# Minibinder contacts on an HflX N-terminal domain protein

A phenylalanine on one of the target's helices sits amid the binding site, with a tyrosine one turn away. The target is a GTPase HflX N-terminal domain-containing protein from Rhabditida, and the binder has 72 residues. All structures and binding outcomes here come from computational prediction, not experiment.

Target sequence: MLGRVVTAAFTRSLKGRRCSTVAGTADSALSEQYQELIKETGTSLTPENAHHSLLVIHPKIRWGENSAPKTTTPELQLAEAITLVKTLPGFTVANSVVVGTDYNTKKKRIWGAGRVEALVDVKNSHHVTAVMVNVDMLSPLQQSELHSVFGVPIYDRYNIVLLIFKQYAKTREAKLQIELAEIPYIRHRMKFLDNVDENPSVLNIKMGL

Starting binder: MKIEKIIKFFSKNFDKDFLKIFPNLSEESYIKFIKDFVKLFFKDISKKEVIEILKETSDEEFFKELEKEIKK

Structure prediction before any mutation:
């Protein structure tokens, strides 16, 4: 039903890219930094031992190019996010909600303080160990602010997808490419955590970066 | 690009349980997931190239080849 045309598109445009190509000395240095980050927080990025009960939140974007396409609804988008999360062993969904937002691509906050406080109440009414916000990628500032308010790791869709790839990768080559994709993401977020007077590498890893 | 290369990459590098994700996704979610996969492992592909390939290739052929590789 769903994937006929999309699967085919996947197959056509791989010319000129080597899966094993990780070039240069800079890549070796990045891999070492990744190993240090993993060593300090060991369990927060590894789905083998991670057990999470998640609150999954879908922000309903009311207008602009980022509003829902005509072929779906916010409720369907939430259900698909739940499906992705449940793919990970040890990840369960304690609660899920669709919450409207005035957010657009130019604004830094997804929700205002009152909305976030209400979502904290929803989080606290269940046993929730992490929150997943269903956007492609949170900015480092957005993620840091949400973590400060919720007090638990904050995942975006990019993080969940990377964890899924890592869960099902069986070769060192694929695992290394996933790790290398994580390093720029983690580094960018570490820069913002320096402004909160906490151990940035530990906090950043616990946020699921 | 050659469909066999992609299927071989999946078969070589990923557990076959990976395919259990796809039946539960809508077409839009599946497209987004595939785009994430291609961007991660094949960084040269553009959004226009993805869309063009979507118009030209039968899903049925792709799933048949993928099932064959996984059952090995």
């Amino acid at each position: 039903m769903l994937g006929r045309v999309v699967t085919a598109a996947f197959t056509r445009s791989l010319k000129g890219r080597r899966c094993s190509t990780v070039a240069g000395t800079a890549d070796s240095a990045l891999s070492e930094q990744y190993q240090e980050l993993i060593k300090e927080t060991g369990t927060s990025l590894t789905p083998e031992n991670a057990h999470h009960s998640l609150l999954v939140i879908h922000p309903k974007i009311r207008w602009g190019e980022n509003s829902a396409p005509k072929t779906t609804t916010p409720e369907l988008q939430l259900a698909e996010a739940i499906t992705l999360v449940k793919t990970l062993p040890g990840f369960t969904v304690a609660n899920s909600v669709v919450v409207g937002t005035d957010y657009n691509t130019k604004k830094k906050r997804i929700w205002g303080a009152g909305r976030v406080e209400a979502l904290v109440d929803v989080k606290n009414s269940h046993h929730v160990t992490a929150v997943m916000v269903n956007v492609d990628m949170l900015s480092p500032l957005q993620q840091s602010e949400l973590h400060s308010v919720f007090g638990v790791p904050i995942y975006d869709r990019y993080n969940i997808v990377l964890l899924i790839f890592k869960q099902y990768a069986k070769t060192r080559e694929a695992k290394l490419q996933i790790e290398l994709a994580e390093i720029p993401y983690i580094r960018h977020r570490m820069k913002f955590l320096d402004n909160v007077d906490e151990n940035p590498s530990v906090l950043n890893i616990k946020m699921g970066l | 690009m050659k469909i066999e290369k992609i299927i071989k990459f999946f078969s070589k590098n990923f557990d076959k349980d990976f395919l259990k994700i796809f039946p539960n996704l809508s077409e839009e979610s599946y497209i987004k997931f595939i785009k994430d996969f291609v961007k991660l492992f094949f960084k040269d592909i553009s959004k226009k190239e993805v869309i063009e390939i979507l118009k030209e290739t039968s899903d049925e052929e792709f799933f048949k080849e993928l099932e064959k590789e996984i059952k090995k």

That phenylalanine, target Phe165, initially touches binder Phe14, Phe18, Phe33, Phe37, Leu40 and Phe41. Its neighbour Tyr168 meets the binder's first loop and helix 2, while Glu80 lies near the start of binder helix 3. Each mutant is built from and compared with the working design, the best so far. Substitutions always refer to the binder and are kept only where stated.

## The Glu80 patch and the binder's N-terminal region

The first mutant combines L25F and E28Y. Leu25, in a loop, rests against target Leu84, and Glu28, in helix 3, against Pro69. The modelled interaction gets stronger, and this becomes the working design. In a shifted pose, Phe25 meets target Thr83 and Tyr28 lies across Thr72, Gln77 and Glu80, although binder Ser26 loses its hydrogen bonds to Glu80. The rings plausibly cover more surface, and tyrosine removes a negative charge near an acidic patch, but their contributions cannot be separated here.

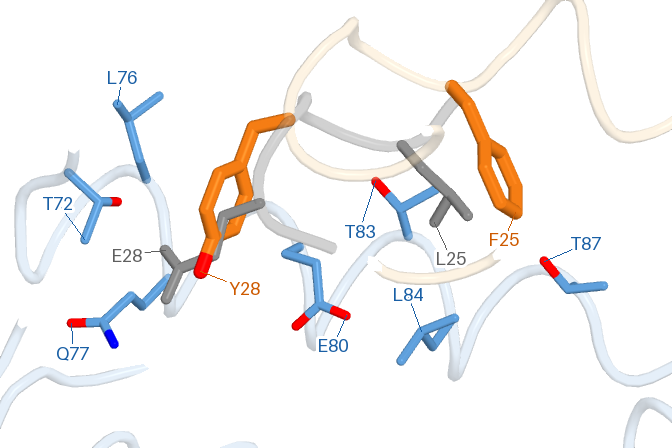
L25F and E28Y near target Gln77, Glu80, Thr83 and Leu84, with old side chains gray, new ones orange and target residues blue. Throughout, dashed lines are the polar contacts of just the one model drawn; the text follows the consensus of the predictions, so the two can differ.

D15N changes a loop residue that touches target Tyr168 and forms a backbone-to-backbone hydrogen bond with it. The mutant ranks lower. The binder adopts a different pose, in which Asn15 has no consistent contact. Asparagine has the same backbone groups, so the carboxylate may act indirectly, perhaps by stabilising the start of helix 2.

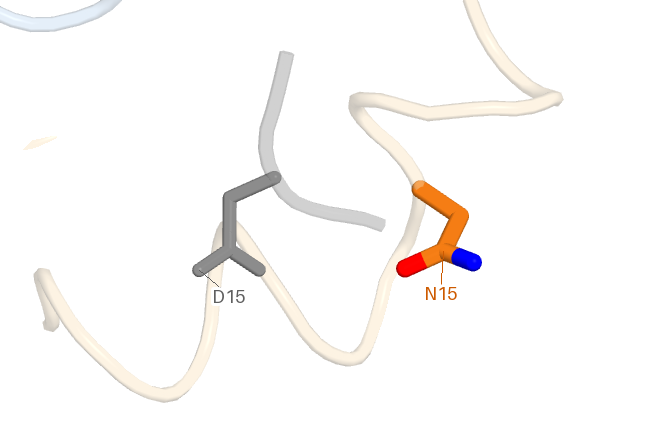
D15N, with the old binder overlaid on the new pose.

F10Q replaces a helix 1 phenylalanine that has no regular contact with the target. This is expected to be a much weaker binder, and no reliable pose emerges. Phe10 may belong to the binder's own hydrophobic core, where a polar amide would fit poorly.

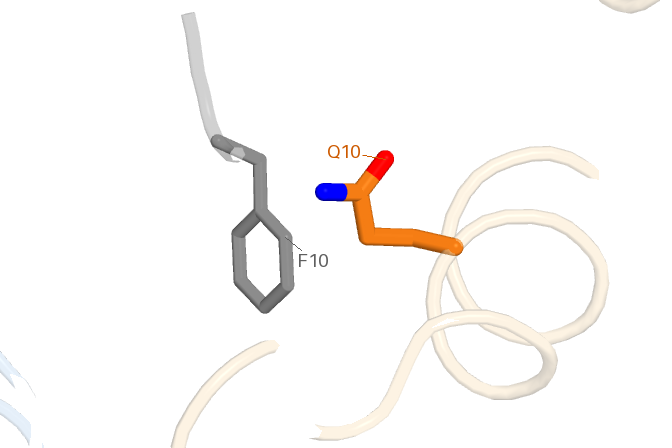
F10Q, with the mutant overlaid on the earlier pose.

K5E and S29T come together. Lys5 in helix 1 makes no lasting target contact, while Ser29 in helix 3 sits against target Glu80. The pair ranks higher and joins the working design. The pose moves and Thr29 touches both Glu80 and Thr83, while Glu5 stays out of the interface. Threonine's extra methyl may fill a small gap, though the charge reversal could also contribute.

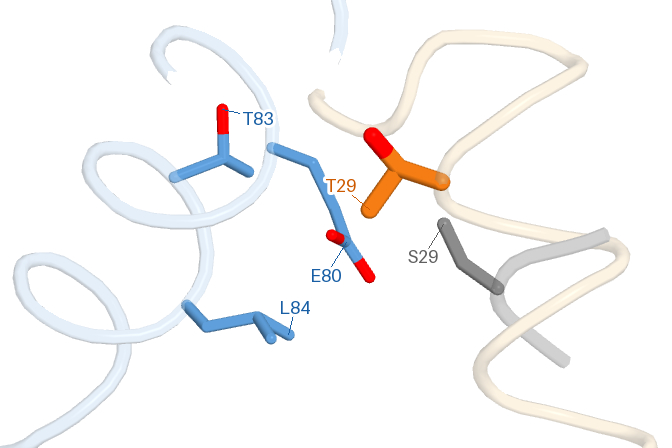
S29T beside target Glu80, Thr83 and Leu84.

## Around Lys170, Phe165 and Tyr168

S11A and S58G remove two hydroxyls. Ser11 in helix 1 only grazes target Lys170, and Ser58, in a loop, has no steady contact. The modelled interaction gets far weaker, with no dependable placement of the binder. Such sparse contacts do not explain the loss, which may originate within the binder's fold.

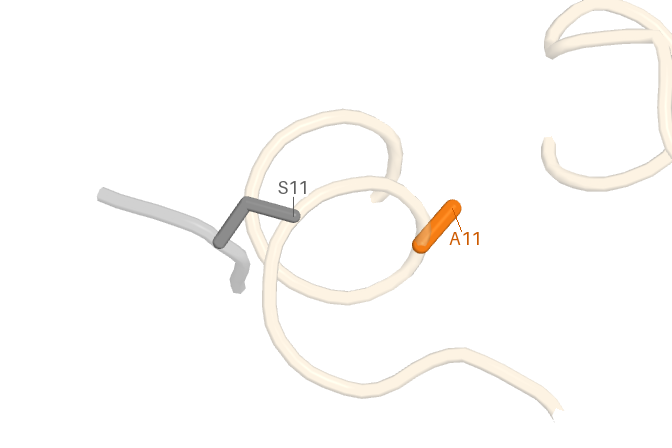
S11A, with the mutant overlaid on the earlier pose.

S11K changes the same serine near Lys170, together with F37L in helix 3, where Phe37 leans on target Phe165. The result is expected to be a weaker binder. Lys11 still just brushes Lys170, and Leu37 still reaches Phe165. Leucine may cover that ring less well, or the added positive charge may be unwelcome near a lysine.

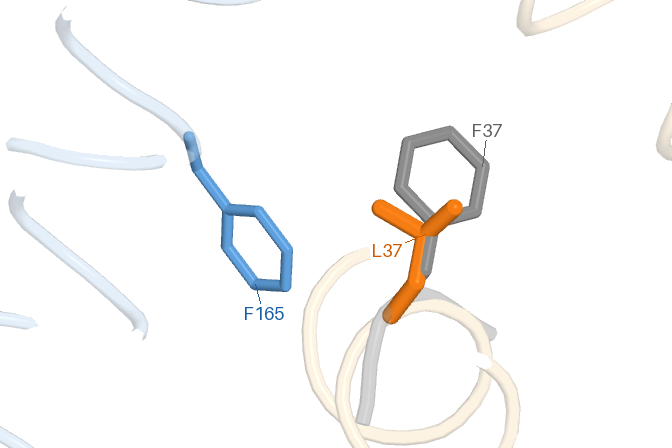
F37L next to target Phe165.

In F18W with D36A, the original Phe18 of helix 2 contacts target Ile164 and Tyr168. Asp36 of helix 3 forms a salt bridge with Arg157 and touches Val161. This mutant ranks much lower. Trp18 keeps the same partners, but Ala36 makes only faint contact with Val161 and Phe165, and the pose shifts. Losing the salt bridge is a likely cost, and the bulkier indole may add another.

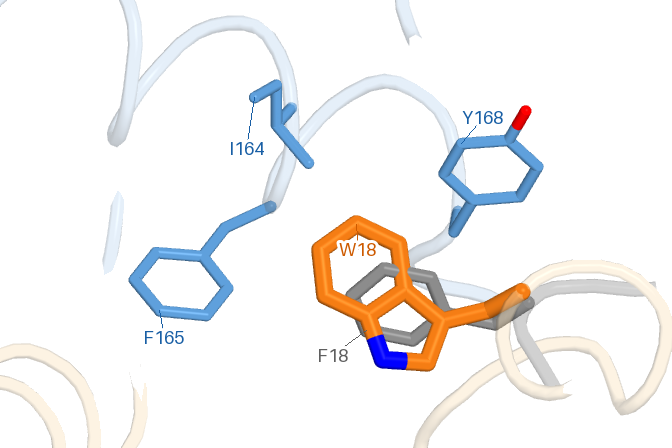
F18W among target Ile164, Phe165 and Tyr168.

D17E lengthens a helix 2 side chain that lies against target Tyr168. The modelled interaction weakens sharply, and the binder's position becomes uncertain. Since the charge is unchanged, the short reach of aspartate probably matters, either against the ring or within the binder.

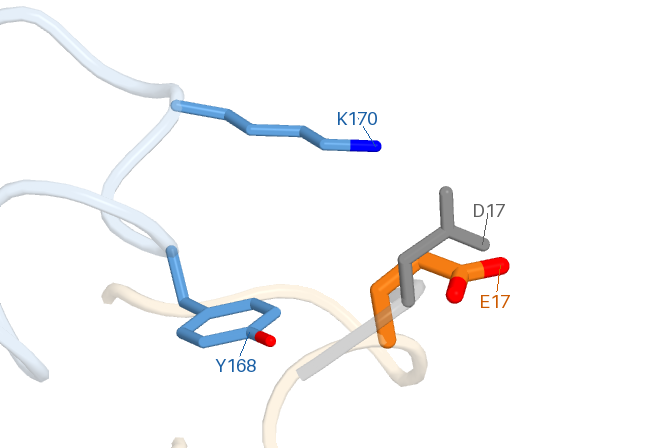
D17E near target Tyr168 and Lys170.

L40F is paired with D44E. Leu40 in helix 3 fits against target Phe165 and Ala181, whereas the loop residue Asp44 has no persistent contact. A far weaker binder is expected. The pose moves, Phe40 merely skims Ala181, and Glu44 remains unengaged. Binder Phe18 and Asp36 also lose Ile164 and Val161, respectively. The ring may be too large for leucine's space, although D44E could share responsibility.

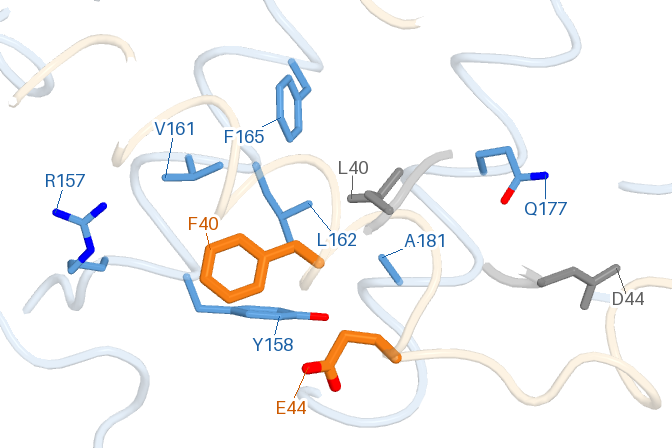
L40F and D44E, shown with target residues including Val161, Phe165, Gln177 and Ala181.

## The Tyr168 edge and the supporting helices

D15I and F18Y alter the residues on either side of Asp17. Asp15 supplies the backbone hydrogen bond to target Tyr168, and Phe18 contacts Ile164 and Tyr168. The mutant ranks far lower and yields no trustworthy pose. Isoleucine cannot cap a helix as aspartate can, and tyrosine brings a hydroxyl into largely nonpolar surroundings; either could be responsible.

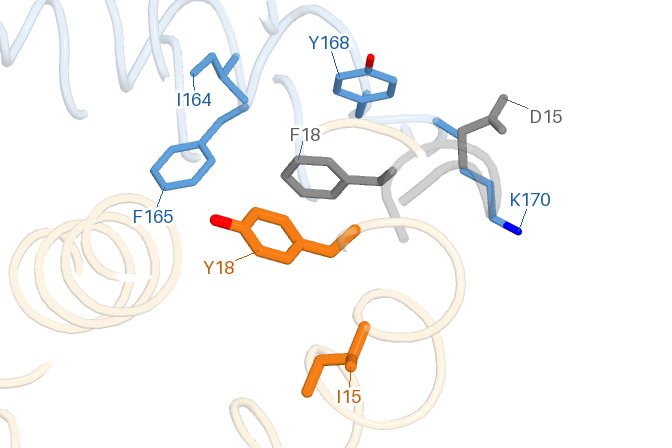
D15I and F18Y overlaid on the earlier pose, with target Ile164, Phe165, Tyr168 and Lys170.

D15N returns, now in the design carrying Glu5 and Thr29, where Asp15 still bonds to the backbone of target Tyr168. The modelled interaction gets much weaker, this time without a credible pose. That such a close mimic falls short in both backgrounds suggests a role for the negative charge.

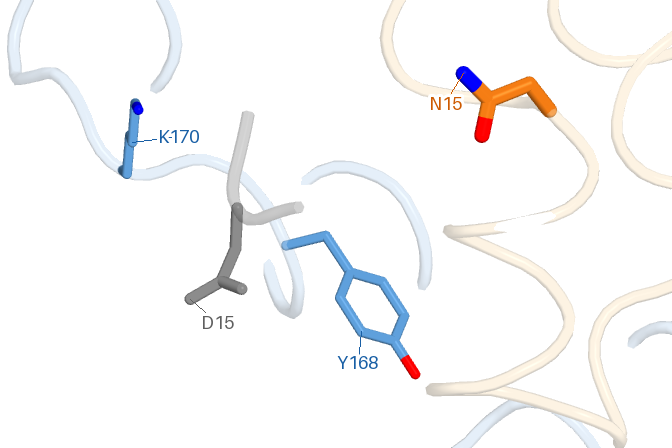
D15N overlaid on the earlier pose, near target Tyr168 and Lys170.

I51E puts a charge in helix 4, where Ile51 has no steady target contact. The mutant is expected to be a stronger binder and becomes the working design. Glu51 does not engage the target either. Binder Asp15 gains packing against Tyr168 and Phe18 loses Ile164, but the same exchange accompanies S11K with F37L, so it does not explain the gain. Glutamate may simply suit an exposed helical position better.

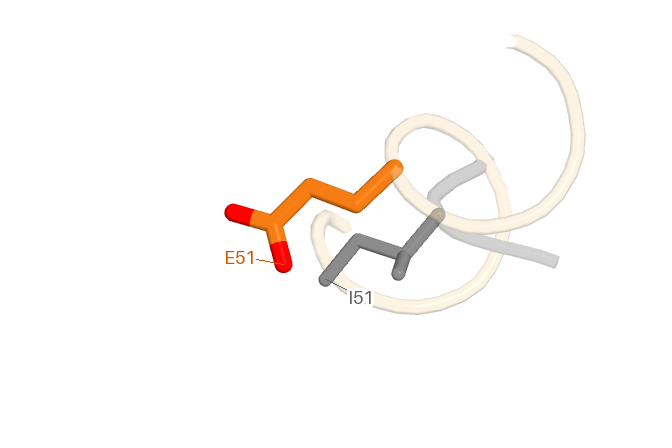
I51E in the binder, with no target residue close enough to draw.

F10Q is tested in this new background, with binder Phe10 again making no regular target contact. Once more it ranks far lower and cannot be placed reliably, consistent with a structural role for the ring.

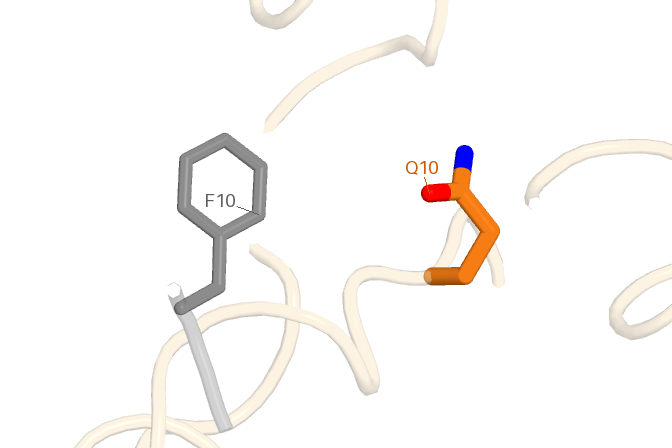
F10Q, with the mutant superimposed on the preceding design's pose.

D17F offers an aromatic ring in place of the aspartate touching target Tyr168. The modelled interaction becomes far weaker, leaving no convincing pose. Any prospect of ring stacking goes unrealised. Taken with D17E, this suggests that the position accommodates larger side chains poorly, whether charged or not.

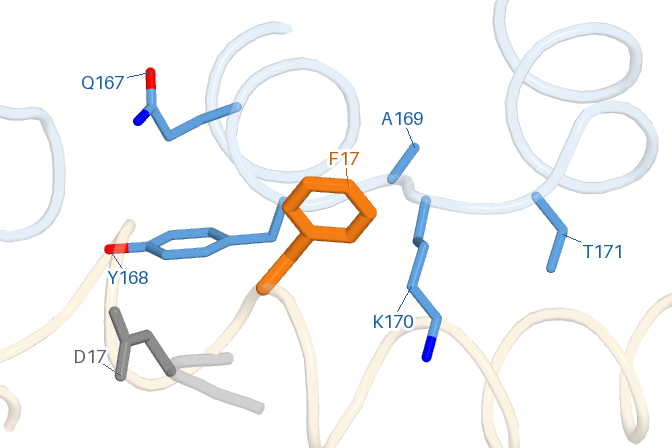
D17F overlaid on the earlier pose, beside target residues Gln167 through Thr171.

## Helix 3 and the aromatic contacts

L40N and F41T make the end of helix 3 polar. Leu40 contacts target Phe165, Gln177 and Ala181, while Phe41 contacts Phe165, Ala174, Gln177 and Ile178. The mutant is expected to be a much weaker binder. In the shifted pose, both new residues graze Gln177, and Asn40 also brushes the target's Thr7 and Phe10. Binder Ser26 and Thr29 gain hydrogen bonds to Glu80, but Tyr28 loses contacts there. Those bonds apparently cannot make up for the lost hydrophobic packing.

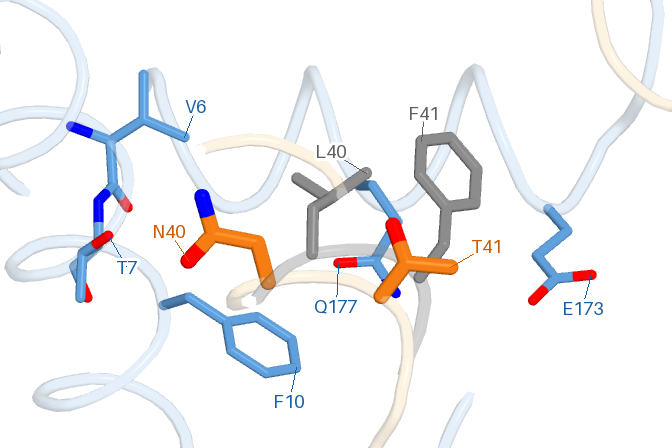
L40N and F41T with the old binder overlaid on the new pose, near target Val6, Thr7, Phe10, Glu173 and Gln177.

Y28E restores the starting glutamate, alongside E49D in helix 4. Tyr28 spans target Thr72, Leu76, Gln77 and Glu80, while Glu49 has no consistent contact. The combination ranks much lower. Neither new residue holds on to the target, and binder Leu40 loses Gln177 and Ala181. Removing the ring and returning a negative charge near Glu80 is the likeliest cause, though aspartate could also destabilise helix 4.

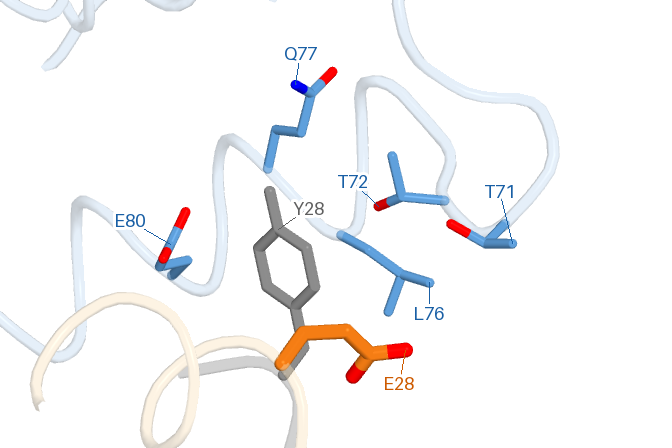
Y28E beside target Thr71, Thr72, Leu76, Gln77 and Glu80.

F14Y and F25L change two loop phenylalanines. Phe14 nestles among target Phe165, Tyr168, Ala169 and Ala174, and Phe25 covers Thr83 and Leu84. The modelled interaction gets far weaker. Tyr14 retains those partners, but Leu25 keeps only Thr83, the pose shifts, and binder Phe41 loses Ala174. A poorly accommodated hydroxyl, reduced coverage at position 25, or both may be the cause.

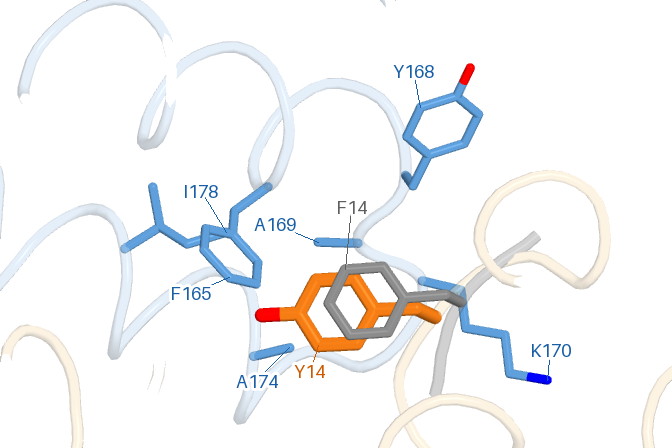
F14Y among target Phe165, Tyr168, Ala169, Lys170, Ala174 and Ile178.

## What the target wants

The best design overall carries K5E, L25F, E28Y, S29T and I51E. It ranks far higher than the starting binder, and its interface is predicted with confidence.

Final binder: MKIEEIIKFFSKNFDKDFLKIFPNFSEYTYIKFIKDFVKLFFKDISKKEVEEILKETSDEEFFKELEKEIKK

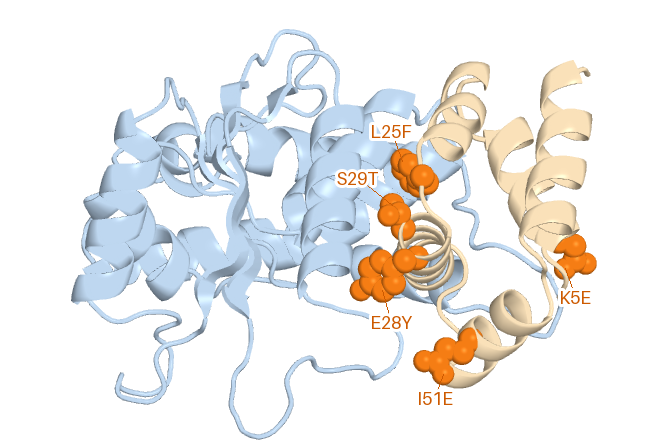
The final complex, with the target pale blue, the binder pale orange and side chains that differ from the start as orange spheres.

The predictions favor close hydrophobic packing around target Phe165, supplied by binder Phe14, Phe18, Phe33, Phe37, Leu40 and Phe41. Mutants that resize these side chains or make them polar all rank lower, although each carries two substitutions and Phe33 is untested.

Along target Tyr168 to Thr171, the preferred arrangement has backbone hydrogen bonds from binder Asn13 and Asp15, with aspartate specifically at positions 15 and 17. Target Arg157 is matched by the acidic Asp36. The patch around target Glu80, Thr83 and Leu84 appears to suit aromatic residues at binder positions 25 and 28 and a threonine at 29.

Away from the interface, the predictions favor keeping binder Phe10 and placing glutamate at 51. They argue against an acidic residue at 28, polar residues at 40 and 41, and assuming that a conservative substitution beside Tyr168 is harmless.